# Mutations in an antibody Fv directed at a NIPSNAP domain-containing protein

The target is a NIPSNAP domain-containing protein from Pseudomonadota: MIGVGRSAQIIGDPQAAMAFAASMTEHIKGWPGVQRATCWASLAGATGTVAWWLEMTDLAAFEALNTAIASDKTYWAKVTEARDKGYFAPQSFHDNLMRQVA

The starting Fv, numbered sequentially along its heavy (H:) and light (L:) chains, is: VH: EVQLVESGGGLIQPGGSLRLSCAASGLIFLFNNMSWVRQAPGKGLEWVSVIQGSPFTDYADSVKGRFTISRDNSKNTLYLQMNSLRAEDTAVYYCARLDSRTSSWGQGTLVTVSS VL: DIQMTQSPSSLSASVGDRVTITCQASQDIRKFLNWYQQKPGKAPKLLIYDASKLQTGVPSRFSGSGSGTDFTFTISSLQPEDIATYYCQQLLTLSSTFGQGTRLEIK

A model of the two together, with the target as the first chain:
């Protein structure tokens, strides 16, 4: 099992940013090879953090996903919306690629 | 750990062209914004250009129309095509993943534009 | 583009002195500001992120404060190894611009 984590800092209206994050999460659930997709907001620590978590079978599924994402017009339209509306600081995105150990 | 390695710097005449490359590892390249930052000898850091994972790009006014940033996501490689080079483009060029929590920088590659 | 105005442009101080460097943004950048140290021939090193948070492995004599448009970087007790040029950088936008730099020397 492969896990893909992505986090960002909200800089715009928090309600709008979280609604956007939920909408993106629903789209991501439809990506090829994605077994589970969730989105989380911080309760403590780095306030204003939103984090996505995706689970995939293996690295081959992840590689196939990269190709699918590049041509996913809906995904990139949502990315453009987030940039234009200023939901997240664009240089605050952090990613992790992890393997399951338990 | 993120590793960024620049290449392609050298000596070029004014009006010439040069292409810089940056090999990236230790990150999910497609999801990361990638930047070029330059530093002229004895001068400060100057942001040059940024590219997102899909085709949005932006440039400093000083290079707009002459420089083109691009990426090959299948090779985890960032590029800077520099055309119509001028003496004032002489600098160390850094490949960077700029981040509000961490930043990753390459070692830099020297571009010298001189007659 | 957001302009970052850093001052002073150069500074000379004695070992043990408190050193203060300021950075002003042309618009509200909240806390999306980094401070870097750069020694000759090296890539910049991140010291402070999110205006005030100390990067792992950075000595506690370094600190940052501020939000909005006015930011301050402080070395509480200058050490010989702190001779370097210091830069602020805004990271609110994709065009993540830098201050002009402050060259710090020991008297």
């Amino acid at each position: 099992m492969i896990g893909v984590g992505r986090s960002a800092q909200i800089i715009g209206d928090p309600q709008a940013a979280m609604a956007f994050a939920a909408s993106m999460t629903e789209h991501i659930k439809g990506w090829p090879g994605v077994q589970r997709a969730t989105c989380w907001a911080s309760l403590a620590g780095a306030t204003g953090t939103v984090a996505w978590w995706l689970e995939m079978t293996d690295l081959a599924a992840f590689e196939a996903l990269n190709t699918a994402i590049a041509s996913d017009k809906t995904y990139w339209a949502k990315v453009t919306e987030a940039r234009d509306k200023g939901y997240f600081a664009p240089q605050s995105f952090h990613d992790n690629l992890m393997r399951q150990v338990a | 750990e993120v590793q960024l390695v620049e290449s392609g710097g050298g000596l070029i005449q004014p009006g010439g062209s040069l292409r810089l490359s940056c090999a990236a590892s230790g990150l999910i390249f497609l999801f990361n914004n990638m930047s070029w930052v330059r530093q002229a000898p004895g001068k400060g850091l100057e942001w040059v250009s940024v590219i997102q994972g899909s085709p949005f790009t932006d440039y400093a006014d000083s290079v707009k129309g002459r420089f083109t940033i691009s990426r090959d996501n299948s090779k985890n490689t960032l590029y800077l095509q520099m055309n119509s080079l001028r003496a004032e483009d002489t600098a160390v060029y850094y490949c960077a993943r700029l981040d509000s929590r961490t930043s990753s920088w390459g070692q830099g590659t020297l571009v010298t534009v001189s007659s | 583009d957001i302009q970052m105005t850093q001052s002073p442009s150069s500074l000379s101080a004695s070992v043990g002195d408190r050193v203060t460097i300021t950075c002003q943004a042309s618009q509200d950048i909240r806390k999306f500001l980094n401070w870097y140290q750069q020694k000759p021939g090296k890539a910049p090193k991140l010291l402070i992120y999110d205006a005030s948070k100390l990067q792992t492995g950075v000595p506690s004599r370094f600190s940052g404060s501020g939000s909005g448009t006015d930011f301050t970087f402080t070395i509480s007790s200058l050490q010989p190894e702190d001779i370097a040029t210091y830069y602020c950088q805004q990271l609110l936008t994709l065009s993540s611009t830098f201050g002009q730099g402050t060259r710090l020397e020991i008297k």

All structures, and all judgements of whether binding strengthens, weakens or holds, are computed rather than measured.

## F to G at L:32

The first design changes F to G at position L:32 in CDR-L1, where the ring packs against the target's Q9, I11 and A89. With this mutation, the binder is predicted to bind worse. Glycine makes no lasting contact, and L:R30 loses its hydrogen bond to the I10 backbone. The ring probably both covers this patch and steadies its own loop.

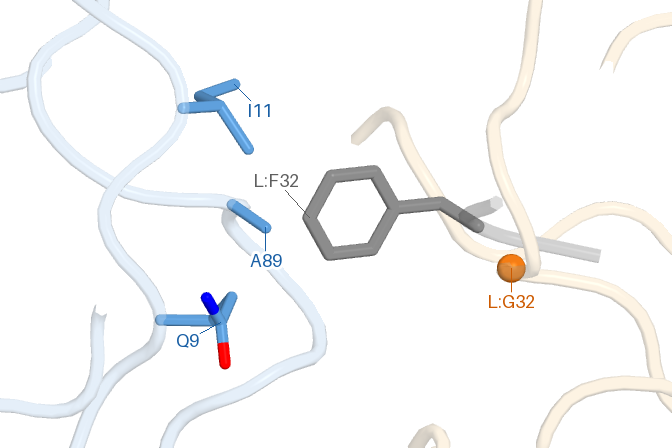
F to G at L:32 beside Q9, I11 and A89, with the old side chain gray, the new one orange and target residues blue. These views use one predicted model apiece and draw its polar contacts as dashes; the text follows the consensus of the predictions, so the two can differ.

## S to G at H:100, R to Y at L:30

H:S100, which pairs backbone to backbone with Q91, becomes G. L:R30, which lies against I11 and hydrogen-bonds to the I10 and I11 backbone, becomes Y. The modelled complex is less tight than the parent's. Glycine keeps the pairing, but tyrosine only grazes I11, and a hydrogen bond between H:Q52 and R83 disappears. Losing arginine's hydrogen-bond donors is a plausible cause, though neither mutation is tested alone.

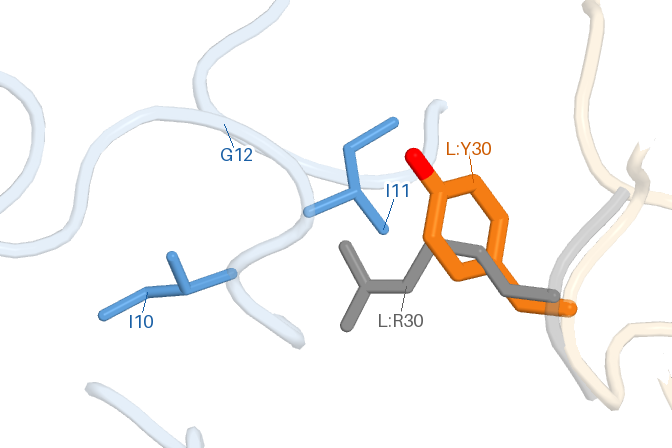
R to Y at L:30, with I10, I11 and G12.

## G to F at H:53, S to I at H:54, T to L at H:102

In CDR-H2, H:G53 brushes W76 and becomes F, while H:S54 rests on W76 and becomes I. H:T102, which has no stable contact, becomes L. Predicted binding is far looser, and the Fv finds no reliable placement on the target. Crowding near W76 is possible, but there are no contacts to confirm it.

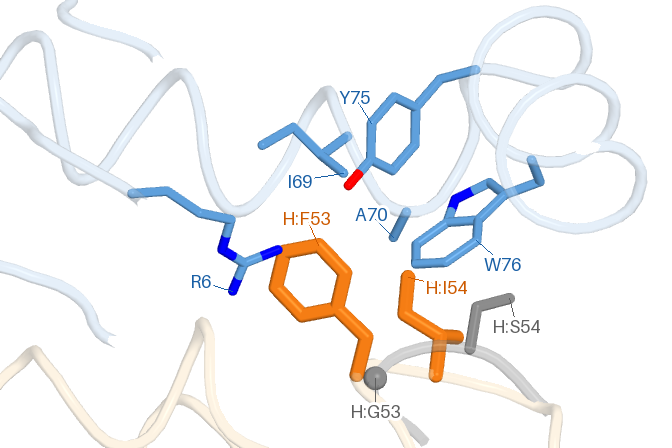
G to F at H:53 and S to I at H:54, with R6, I69, A70, Y75 and W76.

## L to Y at H:98, F to N at L:32

H:L98, at the fringe of Q91, becomes Y, and L:F32 exchanges its ring over Q9, I11 and A89 for N. Computed binding is much lower, and the model cannot settle on a complex. The result fits a need for the ring at L:32, although the larger residue at H:98 may also contribute.

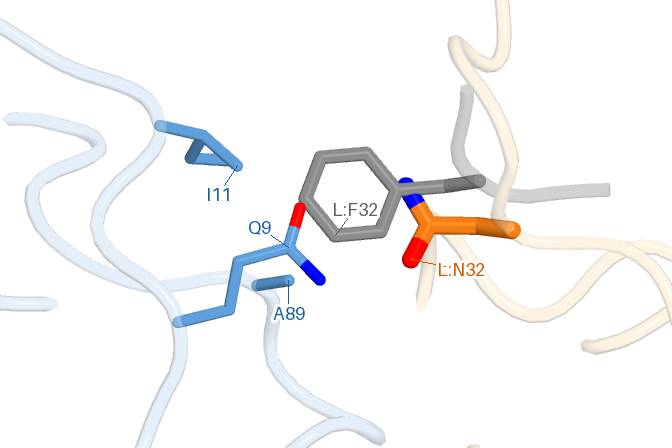
F to N at L:32, with Q9, I11 and A89.

## F to L at H:31, S to T at H:100

H:F31, which contacts I69 and D95 and bonds to R6 through its backbone, becomes L. H:S100, the backbone partner of Q91, becomes T. The binder is now expected to bind more tightly, and this design becomes the parent. Both backbone interactions survive, leucine settles against Y75, threonine adds packing on S92, and H:L30 reaches A70. A closer fit at either site could explain the gain.

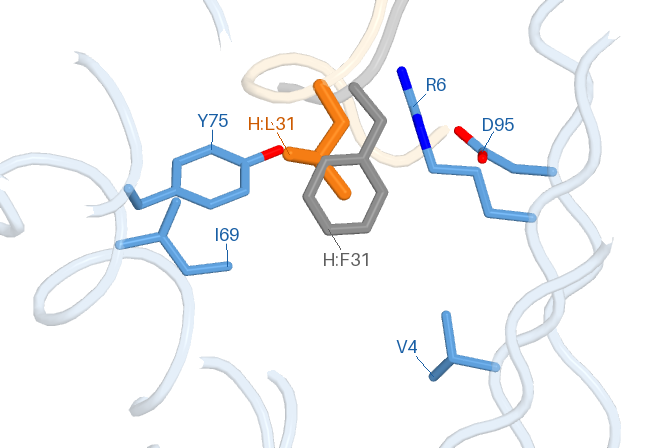
F to L at H:31, with V4, R6, I69, Y75 and D95.

## I to V at H:28

The next design changes I to V at position H:28, where the CDR-H1 side chain touches F62 and D95. Predicted affinity falls relative to the parent. Valine retains only F62, and H:L30 slips off A70, suggesting that the shorter side chain underfills this site.

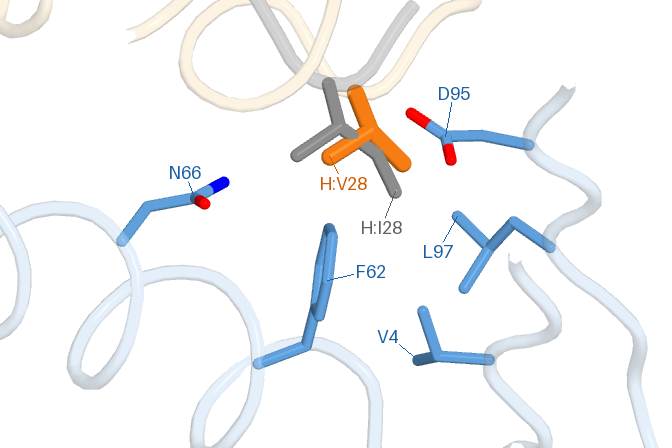
I to V at H:28, with V4, F62, N66, D95 and L97.

## L to N at H:31, S to L at H:54, R to N at H:101

H:L31, lying against Y75, becomes N, and H:S54, against W76, becomes L. H:R101, which hydrogen-bonds to S7 and packs on H94, becomes N. With these mutations, the binder is predicted to bind far worse. H:N31 bonds to R6 and Y75 and touches W76, H:L54 shifts to A70, and H:N101 keeps H94 but loses S7. The new hydrogen bonds may not repay the cost of burying an amide among nonpolar groups, but any of the mutations could be responsible.

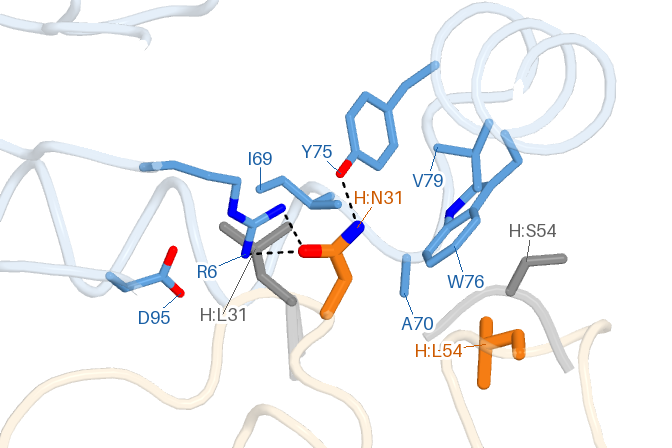
L to N at H:31 and S to L at H:54, with R6, I69, A70, Y75, W76, V79 and D95.

## I to F at H:28, L to I at H:30, D to N at H:99

H:I28, against F62 and D95, becomes F, and H:L30, against N66, I69, A70 and W76, becomes I. H:D99, only loosely near Q91, F93 and H94, becomes N. The modelled complex is tighter than the parent's, and all three mutations are carried forward. Phenylalanine spans F62, N66 and I69, while isoleucine holds I69, A70 and W76. Asparagine hydrogen-bonds to the F93 backbone, plausibly because its amide can donate where aspartate only accepts. Their separate contributions are unresolved.

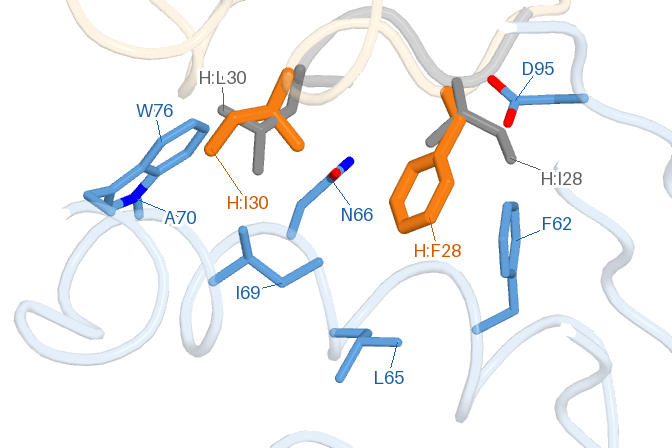
L to I at H:30 and I to F at H:28, with F62, L65, N66, I69, A70, W76 and D95.

## Q to D at H:52

Here the mutation is Q to D at position H:52, which in the parent only skims R83 and P90. The variant is predicted to hold the target more tightly and becomes the parent. Aspartate forms a salt bridge with R83, and H:N99 gains a hydrogen bond to the Q91 backbone. The gain belongs to this mutation alone and probably reflects the pairing of opposite charges.

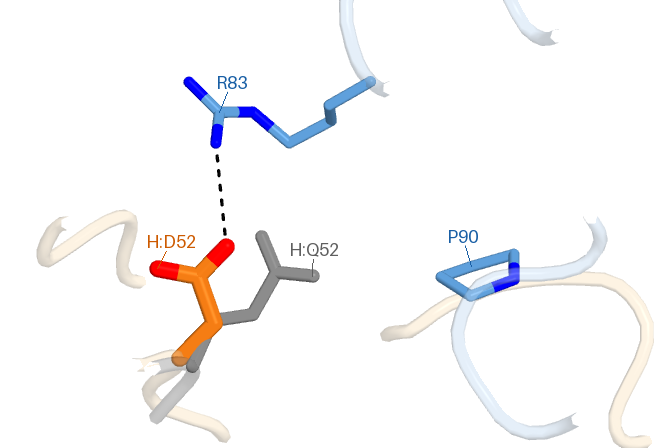
Q to D at H:52, with R83 and P90.

## F to S at H:28, R to W at L:30

H:F28, spanning F62, N66 and I69, becomes S, and L:R30, bonded to the I10 and I11 backbone, becomes W. Computed binding is lower. Serine offers only a hydrogen bond to N66, and tryptophan packs on I11 and A46 without arginine's bonds. H:N99 also releases Q91 and F93. Each site apparently receives the chemistry better suited to the other.

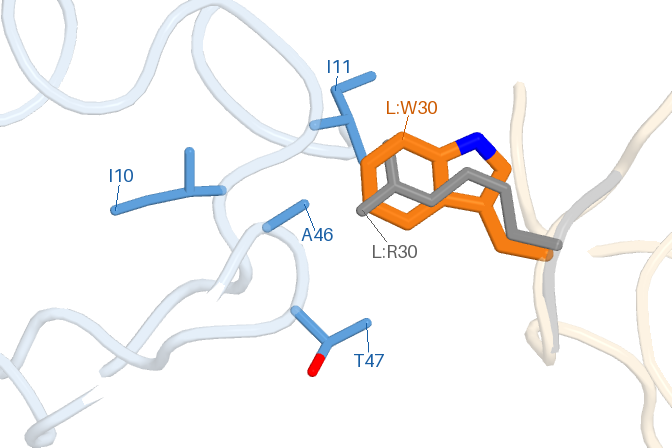
R to W at L:30, with I10, I11, A46 and T47.

## I to P at H:30, L to I at H:31, S to L at L:96

H:I30, against I69, A70 and W76, becomes P, and H:L31, against R6, I69 and Y75, becomes I. L:S96, hydrogen-bonded to Q91, becomes L. The binder is then expected to bind much more loosely. Proline makes only glancing contact, isoleucine trades Y75 for W76, and leucine touches Q91 without bonding to it. H:N99 loses its bonds too, so both the helical patch and the Q91 loop seem disturbed.

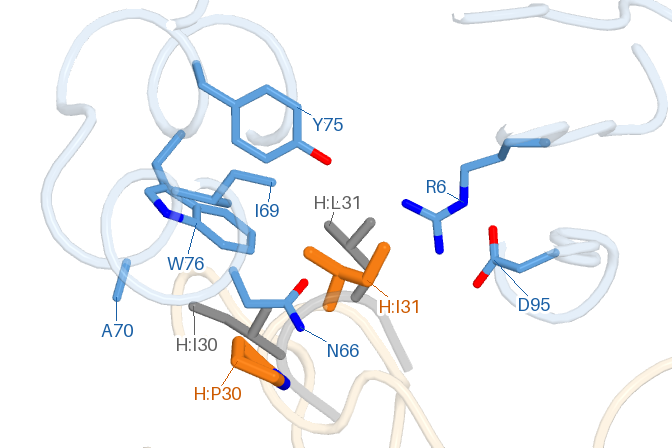
L to I at H:31 and I to P at H:30, with R6, N66, I69, A70, Y75, W76 and D95.

## S to K at H:35, R to E at H:101

H:S35, marginally in contact with Q91, becomes K, and H:R101, resting on H94, becomes E. Predicted affinity falls. Glutamate stays on H94, and both lysine and the L:T93 backbone bond to Q91. However, H:N33 loses its bond to P90, H:N99 its bond to Q91, and H:L31 its contact with I69. The long lysine may displace existing partners, though the charge reversal could also matter.

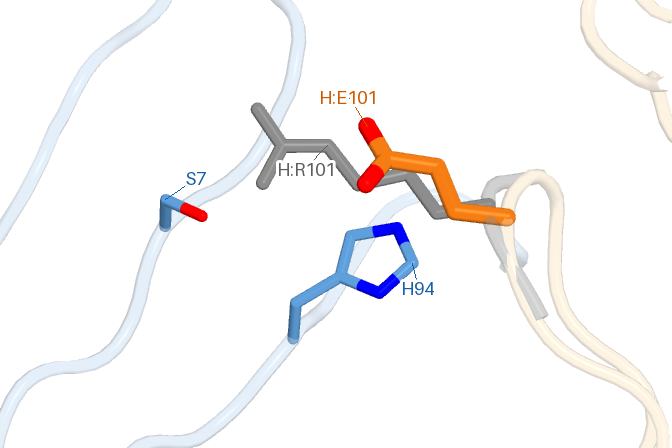
R to E at H:101, with S7 and H94.

## F to V at H:28, G to W at H:53

H:F28, covering F62, N66 and I69, becomes V, and H:G53, at the edge of W76, becomes W. With both mutations, the binder is predicted to bind far worse. Tryptophan contacts W76, V79 and R83 and hydrogen-bonds to T80, but valine keeps only N66. H:L31 leaves I69, and H:N99 loses its bond to Q91. Valine probably underfills its site again, while tryptophan may push neighbouring loops out of position.

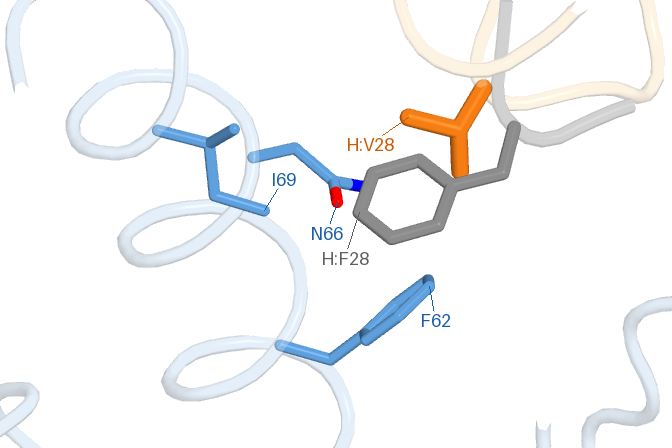
F to V at H:28, with F62, N66 and I69.

## L to I at L:92

This design changes L to I at position L:92, where CDR-L3 meets I11. The modelled complex is about as tight as the parent's, and the parent is retained. Isoleucine only brushes I11 and P90, suggesting that close packing here matters little.

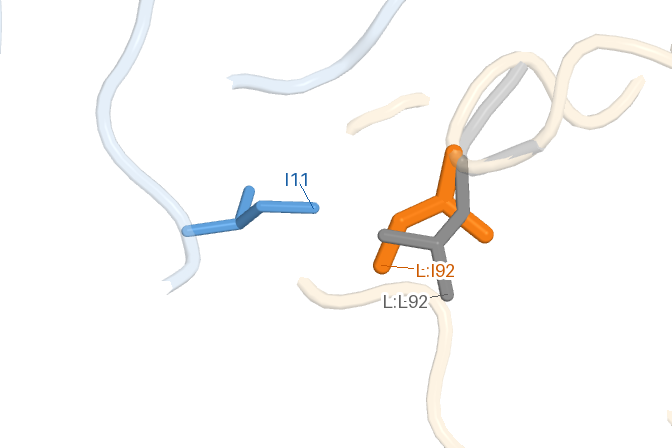
L to I at L:92, with I11.

## F to Y at H:56

The mutation is F to Y at position H:56, whose ring lies against R83. Predicted binding is much the same, so the parent stays. Tyrosine preserves the contact, and its hydroxyl appears to add nothing.

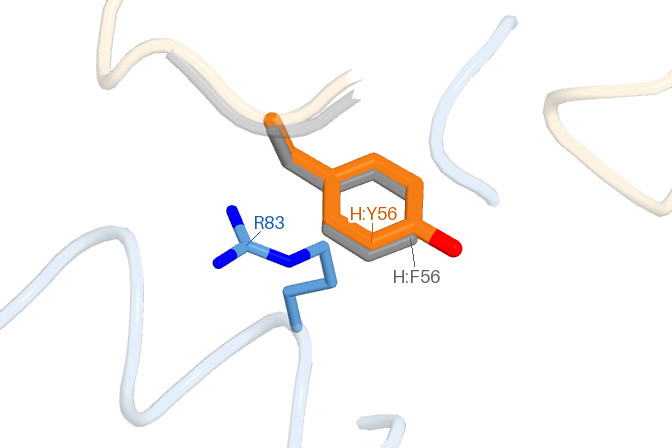
F to Y at H:56, with R83.

## What the target wants from a binder

The best design carries H:F28, H:I30, H:L31, H:D52, H:N99 and H:T100 with the original light chain. It is predicted to bind far better than the starting Fv, through a confidently modelled interface.

Its sequence is: VH: EVQLVESGGGLIQPGGSLRLSCAASGLFFILNNMSWVRQAPGKGLEWVSVIDGSPFTDYADSVKGRFTISRDNSKNTLYLQMNSLRAEDTAVYYCARLNTRTSSWGQGTLVTVSS VL: DIQMTQSPSSLSASVGDRVTITCQASQDIRKFLNWYQQKPGKAPKLLIYDASKLQTGVPSRFSGSGSGTDFTFTISSLQPEDIATYYCQQLLTLSSTFGQGTRLEIK

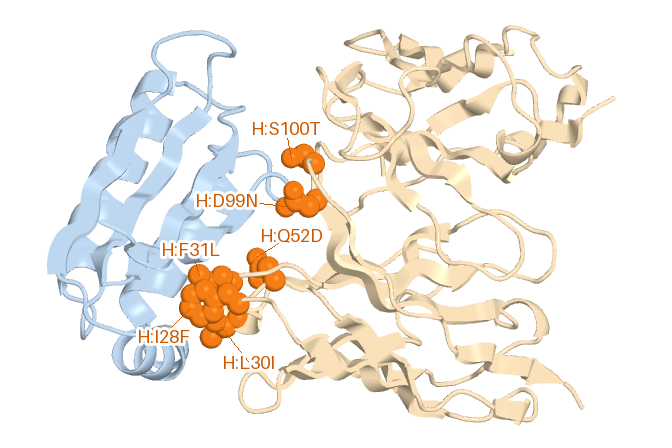
The final complex, with the target pale blue, the binder pale orange and side chains that differ from the start as orange spheres.

The predictions favor nonpolar CDR-H1 side chains against the target's helices: a large ring at H:28 for F62, N66 and I69, and aliphatic residues at H:30 and H:31 for I69, A70, Y75 and W76. At R83 they favor aspartate at H:52, with either F or Y at H:56.

The stretch from P90 to F93 appears to want precisely placed hydrogen bonds, supplied by H:N33, H:N99, the H:T100 backbone and L:S96. Around I11, the models favor a ring at L:32 and arginine at L:30, while L:92 accepts L or I.

The clearest changes to avoid are shrinking H:28 and stripping the side chain from L:32. Bulk at H:53 or H:54, aromatics at L:30, proline at H:30 and lysine at H:35 are also disfavored, though on evidence from combined mutations only. Throughout, new contacts do little for predicted binding when established ones are lost in exchange.